Client: The target is a glycosyltransferase 2-like domain-containing protein from a Spirochaetota bacterium: MKPHGDTTVTVEGIVVRSKPRYSSNPEGIKNNWEQILKGASGLDRWILWADTDESFALTPEALEKVESFAASLKEHRCIALIFTVSNPIMPFYISKIKAVIGIPFFSSESGEEIKDFITQISTKN

The starting minibinder is: MSSSASRKEFKEFRKYGKKFRRELYEEVMELAEDEDVDDEELEEKIRKLIDSKLKEFRKSARRNGFPESFFLKFKKMLQRQFSAFLQFILRER

Here is the predicted structure of the unmutated complex.
């Protein structure tokens, strides 16, 4: 498994954890997506954890990129998408993103709930 | 140096900030539901609402002994966040 060394993407087991920058423009979203795919490149199946923080926000153009990215996750062997709910506008973004994915989705304010979900989805055959 | 005490106070500040942001979001969405307001008027109303609510929150934070630097960082983050979110509000009307 190749370690991801850049700003916000780490890989532990089959979990690719991204911490997106809070003011991502479309170019920043593209760079983050490339790092995620690099992290996942050696995995036959993987989980994406978008571990956002309190500052996270997207412009409409950036969200369109995220939606396109999310819609393609299944074809990249991603088996689940997880969002940390880090601020009160996150549900708005999540509702848009959830509508375009074809894989299991989970979101929570609680790291404990997120880790429980990861365990659940990781142990399914 | 009071790192431990600062972390406890910042945790409490985050708690107040979390509830404050949720309530502000709800009020912004109520303003956005007014179909008779054009984009420029809506933007002005939202900006004024945010400024007014931030003034209230600042006073509350000060009364509770939180450092002014916590508020200033919070204000900058919130203004940037809502500036991006406002673009969605205006686009989807």
């Amino acid at each position: 498994m190749k370690p991801h060394g850049d700003t916000t993407v780490t890989v532990e087991g089959i979990v690719v954890r991204s911490k997106p920058r809070y003011s991502s423009n479309p170019e920043g979203i593209k760079n983050n997506w490339e790092q995620i795919l690099k992290g996942a490149s050696g995995l036959d199946r993987w989980i994406l954890w978008a571990d956002t923080d309190e500052s996270f926000a997207l412009t409409p153009e950036a969200l369109e990129k995220v939606e396109s990215f999310a819609a393609s996750l299944k074809e990249h062997r991603c088996i689940a998408l997880i969002f940390t709910v880090s601020n009160p506008i996150m549900p708005f973004y999540i509702s848009k993103i959830k509508a375009v994915i074809g894989i299991p989705f989970f979101s929570s304010e609680s790291g404990e709930e997120i880790k429980d979900f990861i365990t659940q989805i990781s142990t399914k055959n | 140096m009071s790192s431990s005490a600062s972390r406890k106070e910042f945790k409490e500040f985050r708690k107040y900030g979390k509830k404050f942001r949720r309530e502000l979001y709800e009020e912004v969405m109520e303003l956005a539901e007014d179909e008779d307001v054009d984009d420029e008027e809506l933007e002005e109303k939202i900006r004024k609402l945010i400024d007014s609510k931030l003034k209230e929150f600042r006073k509350s934070a000060r009364r509770n002994g939180f450092p002014e630097s916590f508020f200033l960082k919070f204000k900058k983050m919130l203004q940037r966040q809502f500036s991006a979110f406002l673009q969605f509000i205006l686009r989807e009307r």

Consultant: Every structure and outcome here is computed rather than measured.

Client: If F88→D were the only change to the starting binder, would binding remain the same?

Consultant: No, it is predicted to decrease. F88, on the binder's third helix, rests against target L58, T59, P60, L63, F92 and Y93. With aspartate, no reliable pose emerges, probably because a short, charged side chain suits this largely hydrophobic pocket poorly. The start remains the running best.

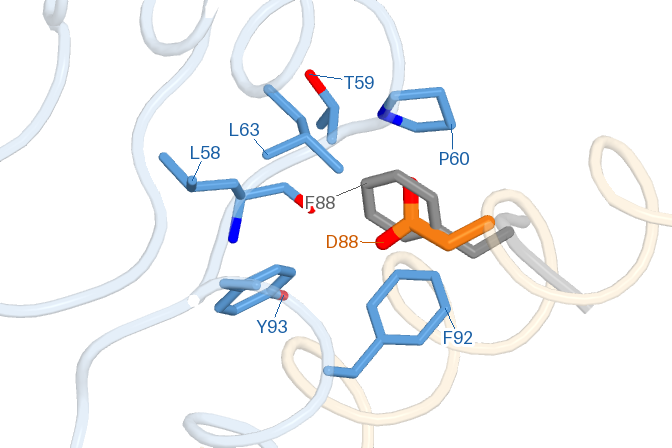
F88→D beside target L58, P60, L63, F92 and Y93, with the old side chain gray, the new one orange and target residues blue. Dashes in these pictures mark polar contacts in a single prediction; the description keeps to bonds found in a majority of the models.

Client: Would R14→N with Q81→N leave the binder binding any differently?

Consultant: Yes, more weakly in the predictions. On the first helix, position 14 loses its salt bridge to target E54. On the third, Q81 hydrogen-bonds to the backbone of target E54 and F56 and touches A57 and I89, whereas the shorter asparagine keeps only A57. Binder R21 also loses its backbone bond to E54. Either substitution could be responsible, and neither is kept.

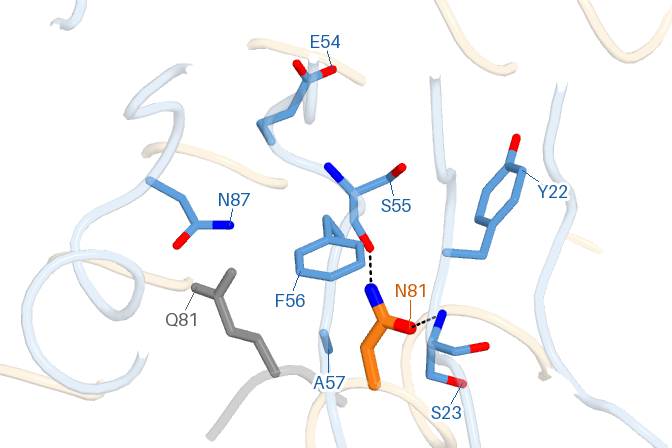
Q81→N near target E54, S55, F56 and A57.

Client: Could R22→K give the binder a tighter hold?

Consultant: No, the modelled hold stays similar. This first-helix arginine forms a salt bridge with target E109, while lysine only grazes target P88. The bridge seems dispensable, perhaps because binder K18 also pairs with E109. R22 stays.

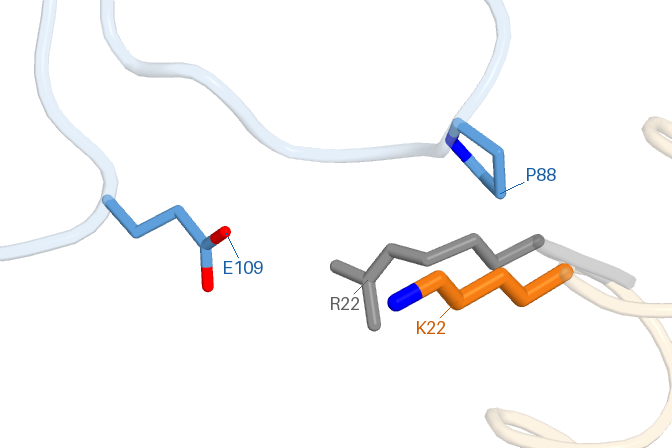
R22→K near target P88 and E109.

Client: Does A84→G leave binding intact?

Consultant: No, it is expected to impair binding. The third-helix alanine only brushes target A57, L58, T59 and P60, yet glycine leaves the placement uncertain. It removes that small contact surface and may loosen the helix, so it is dropped.

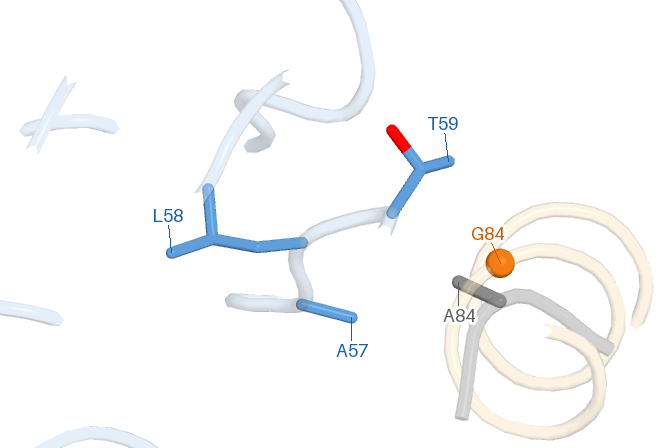
A84→G beside target A57, L58 and T59.

Client: How should a variant with A84→Y and F85→H rank against the running best?

Consultant: Above it, by prediction. Tyrosine lies against target S24, A57, L58 and T59 and hydrogen-bonds to S24. Next door, histidine keeps the phenylalanine's contacts with target I89 and F92. Fuller packing at 84 is a plausible explanation, but this step cannot separate the two effects. Both enter the running best.

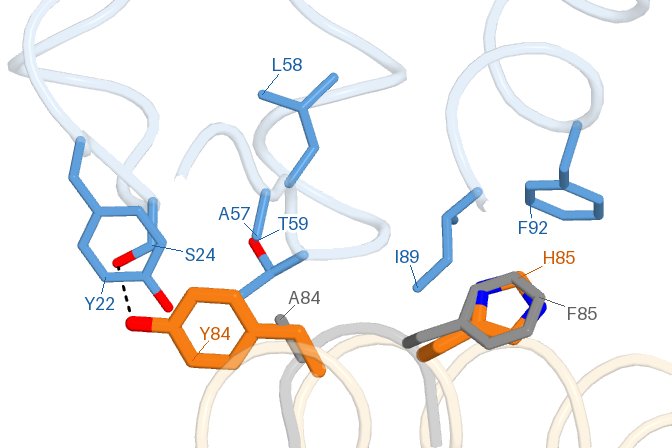
A84→Y and F85→H among target S24, A57, L58, T59, I89 and F92.

Client: Suppose the running best acquires Q81→E and F88→Y. Which way would binding move?

Consultant: Sharply downward, the predictions say, with no dependable pose. Glutamate lacks the amide that lets Q81 donate hydrogen bonds to the backbone of target E54 and F56, and it brings negative charge near E54. Tyrosine's hydroxyl may crowd the pocket around position 88. Either could do the damage, and both are discarded.

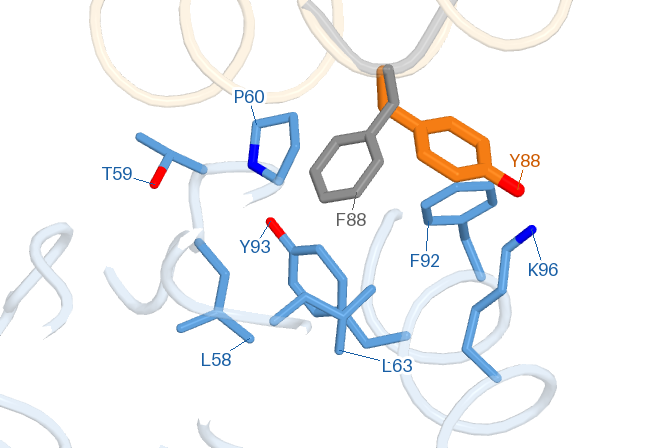
F88→Y, with the variant overlaid on the earlier design's pose, near target L58, P60, L63, F92, Y93 and K96.

Client: With F88→D as the only difference from the current running best, would binding remain the same?

Consultant: No, computed binding falls steeply. The ring's packing against target L58, P60, L63, F92 and Y93 again gives way to an unresolved pose. Y84 and H85 evidently cannot make up for a charge here, so aspartate is rejected.

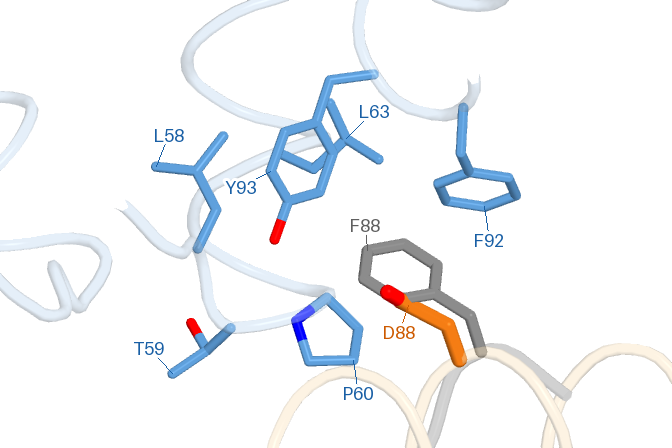
F88→D amid target L58, T59, P60, L63, F92 and Y93.

Client: Would F88→H make the binder bind any differently?

Consultant: Yes, it is predicted to bind more strongly. Histidine still nestles against target P60, L63, F92 and Y93, and it adds a hydrogen bond to the backbone of L58. A compact ring with a polar edge appears to satisfy both the hydrophobic walls and that backbone. H88 is carried forward.

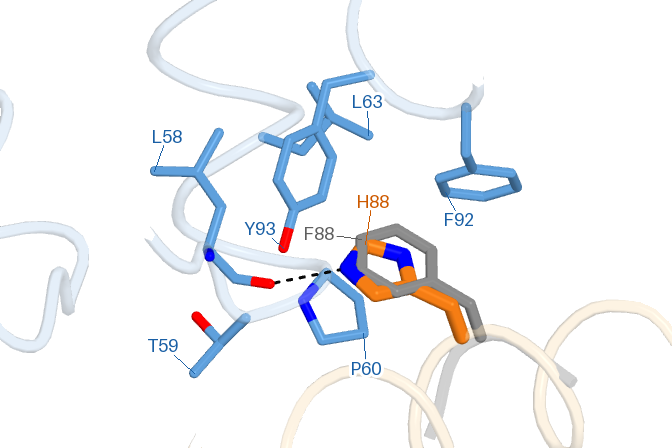
F88→H beside target L58, P60, L63, F92 and Y93.

Client: Could R80→N with H88→Y tighten the hold?

Consultant: No, the expected hold is much looser. R80, on the third helix, touches target S23 and hydrogen-bonds to the S55 backbone, while asparagine makes no lasting contact. Tyrosine at 88 keeps target P60, L63 and F92 but gives up Y93 and the L58 bond. With losses at both sites, neither can be singled out, and neither is retained.

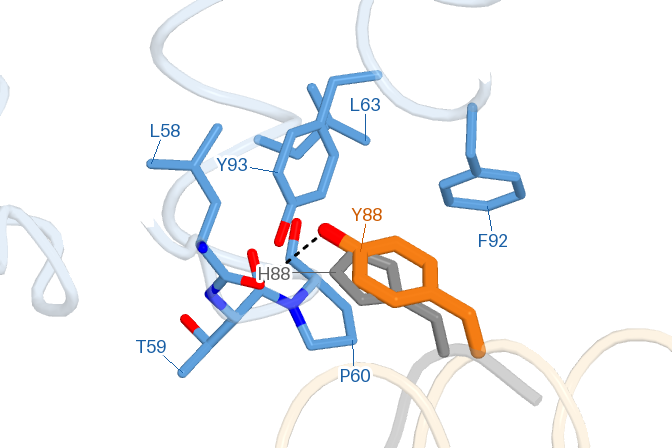
H88→Y beside target L58, P60, L63, F92 and Y93.

Client: Does R21→N leave binding intact?

Consultant: No, it impairs modelled binding. From the first helix, arginine reaches the backbone of target E54 and lies against target P88. Asparagine keeps only P88, presumably being too short for the hydrogen bond, and binder H85 also loses contact with target F92. R21 stays.

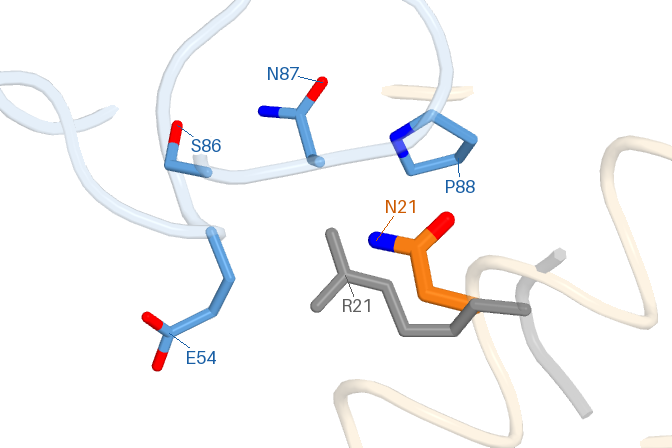
R21→N near target E54, N87 and P88.

Client: Where should the Y25→F variant rank?

Consultant: Below the running best in predicted binding. Either ring at this first-helix position sits against target P88 and I89, so the contacts do not explain why losing the hydroxyl costs anything. Tyrosine remains.

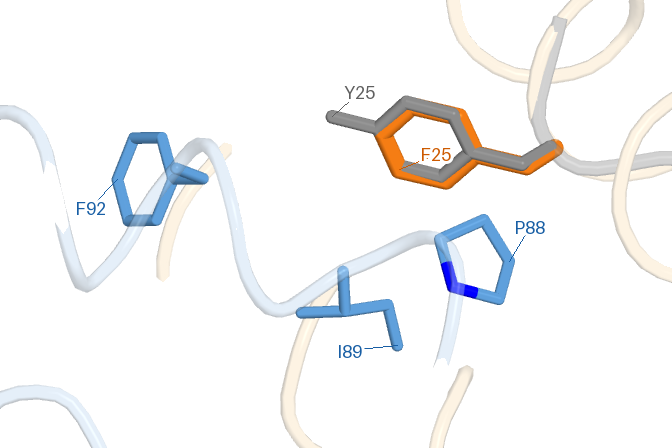
Y25→F near target P88, I89 and F92.

Client: If the running best acquires F82→Y, which direction would binding move?

Consultant: Upward, according to the predictions. This third-helix phenylalanine has no persistent target contact, and tyrosine just skims target I89. So light a touch hardly explains the gain, which may be indirect. Y82 joins the running best.

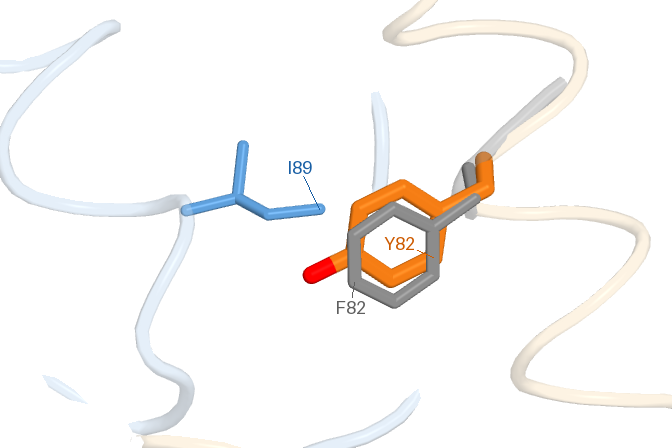
F82→Y near target I89.

Client: If Y25→F were now the only difference, would binding remain the same?

Consultant: Yes, this time computed binding is about the same. The ring still meets target P88 and I89, while binder Y84 shifts from target S23 to S24, hydrogen-bonding there. The hydroxyl at 25 is therefore not always needed, but removing it has brought no benefit, so Y25 stays.

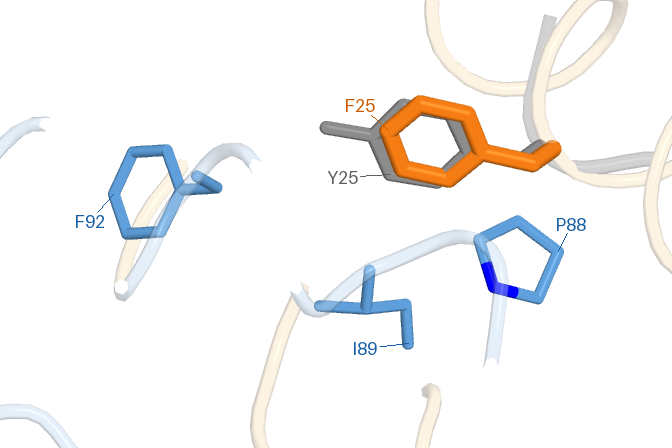
Y25→F beside target P88, I89 and F92.

Client: Would R21→N together with Y25→F change binding?

Consultant: Yes, it is expected to weaken. Position 25 keeps its contacts, but position 21 loses both its packing and its backbone bond at target E54, retaining only P88. R21→N is the likelier cause, since it hurt alone earlier and Y25→F alone is neutral in this design. The pair is set aside.

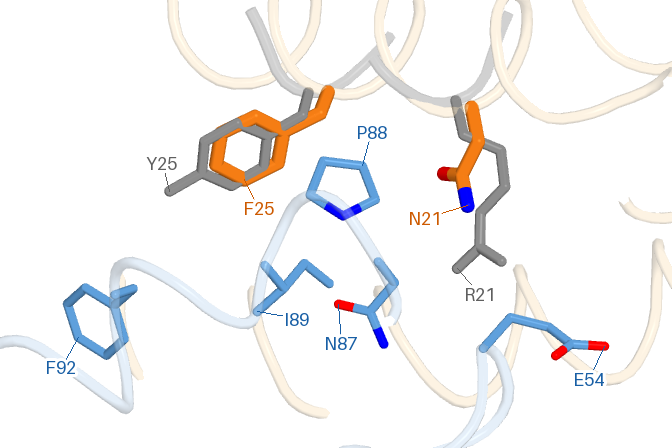
R21→N and Y25→F near target E54, P88, I89 and F92.

Client: Could Y84→R give a tighter hold?

Consultant: No, the predicted hold is far looser. Tyrosine covers target S23, A57, L58 and T59, whereas the arginine variant has no trustworthy placement. This uncharged patch probably offers little to compensate for burying a positive charge. Y84 is kept.

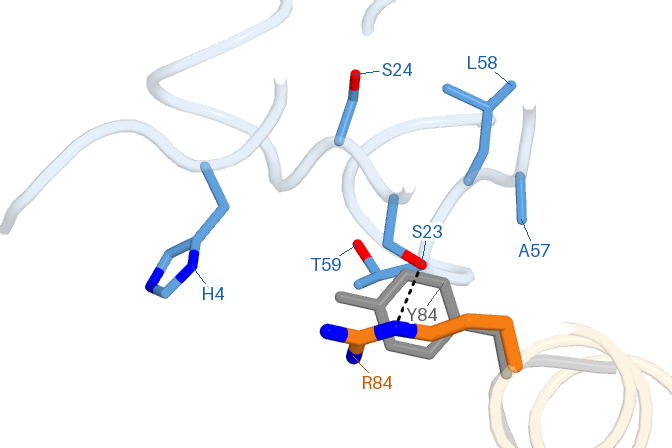
Y84→R near target S23, S24, A57, L58 and T59.

Client: Do R80→N and E92→R together leave binding intact?

Consultant: No, they severely impair modelled binding. Position 80's contact with target S23 dwindles. At the end of the third helix, binder E92 forms a salt bridge with target K96 and touches target F92. Arginine keeps only the F92 contact and puts like charges close together. Repulsion is plausible, but R80→N also appeared in an earlier large drop, so the cause stays open. Neither goes forward.

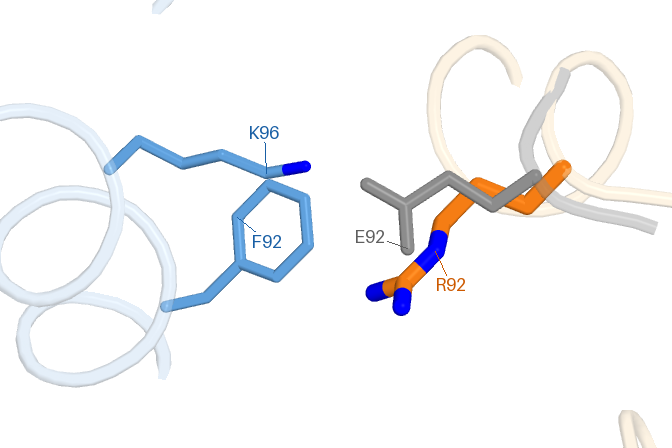
Binder E92→R near target F92 and K96.

Client: How should Y84→M rank against the running best?

Consultant: Level with it, by prediction. Methionine loses target S23 but still covers A57, L58 and T59. Together with the glycine and arginine results, this suggests that uncharged bulk matters more here than an aromatic ring. With no gain, tyrosine stays.

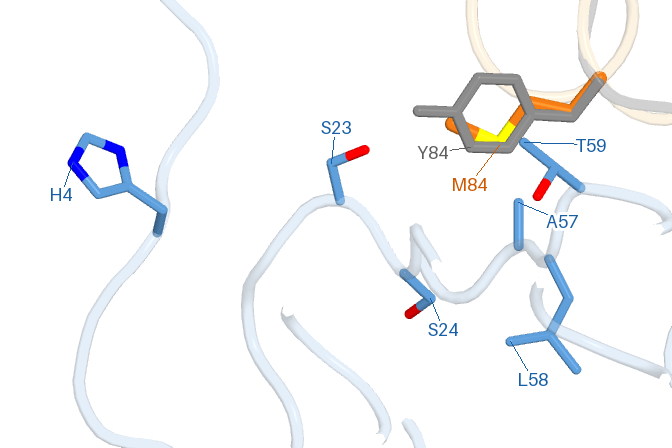
Y84→M near target S23, A57, L58 and T59.

Client: If the running best takes on R14→E and E92→I, where would binding go?

Consultant: Far downward in the predictions, and the binder shifts position. Glutamate at 14 loses the salt bridge to target E54 and hydrogen-bonds to target Y22 instead. Isoleucine still touches target F92 but cannot pair with K96. Binder K18 also loses its bridge to E109, and R21 its bond to the E54 backbone. These charge pairs may help align the binder, though each substitution's share is unknown. Both are dropped.

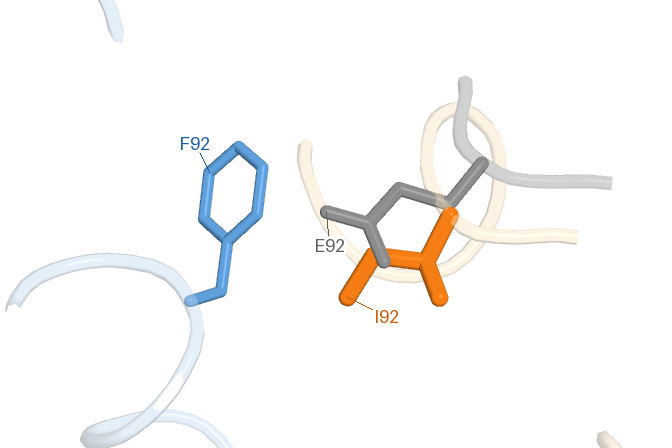
Binder E92→I near target F92, with the earlier binder overlaid on the variant's pose.

Client: With L31→I as the only difference, would binding remain the same?

Consultant: Yes, it is predicted to stay about the same. Neither side chain at this first-helix position makes steady contact with the target. Binder R21 packs less against target E54, without apparent cost. L31 stays.

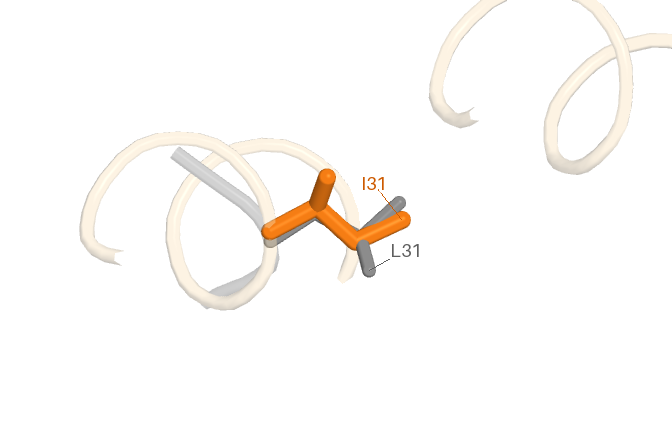
L31→I, with no target residue close enough to be drawn.

Client: Which design is best overall?

Consultant: The one carrying F82→Y, A84→Y, F85→H and F88→H. It has a confidently modelled interface and is predicted to bind far better than the start: MSSSASRKEFKEFRKYGKKFRRELYEEVMELAEDEDVDDEELEEKIRKLIDSKLKEFRKSARRNGFPESFFLKFKKMLQRQYSYHLQHILRER

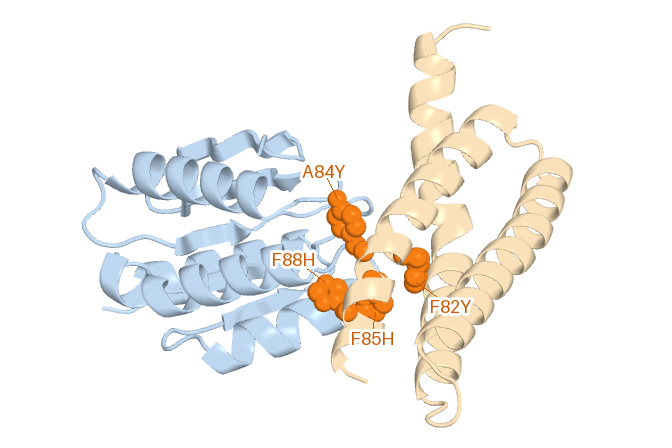
The final complex, with the target pale blue, the binder pale orange and side chains that differ from the start as orange spheres.

Client: What does this target want from a binder?

Consultant: The predictions favor a third helix that fills the surface around target A57 to L63, F92 and Y93. Binder position 88 does best with histidine, which combines ring packing with a backbone hydrogen bond. Position 84 suits a large, uncharged side chain such as tyrosine or methionine. H85 sits against target I89 and F92, and tyrosine is preferred at 82 for unclear reasons.

On the first helix, they favor a long arginine at 21 to reach the target E54 backbone, and tyrosine is the safer ring at 25. They also support keeping binder R14 paired with target E54, E92 paired with target K96, Q81's backbone bonds and R80, although these were changed only in pairs. Positions 22 and 31 tolerate the conservative swaps tried.

They argue against aspartate at 88, glycine or arginine at 84, and asparagine at 21. Tyrosine at 88 and charge reversals at 14 or 92 also look risky, with the caveat that none was tried alone.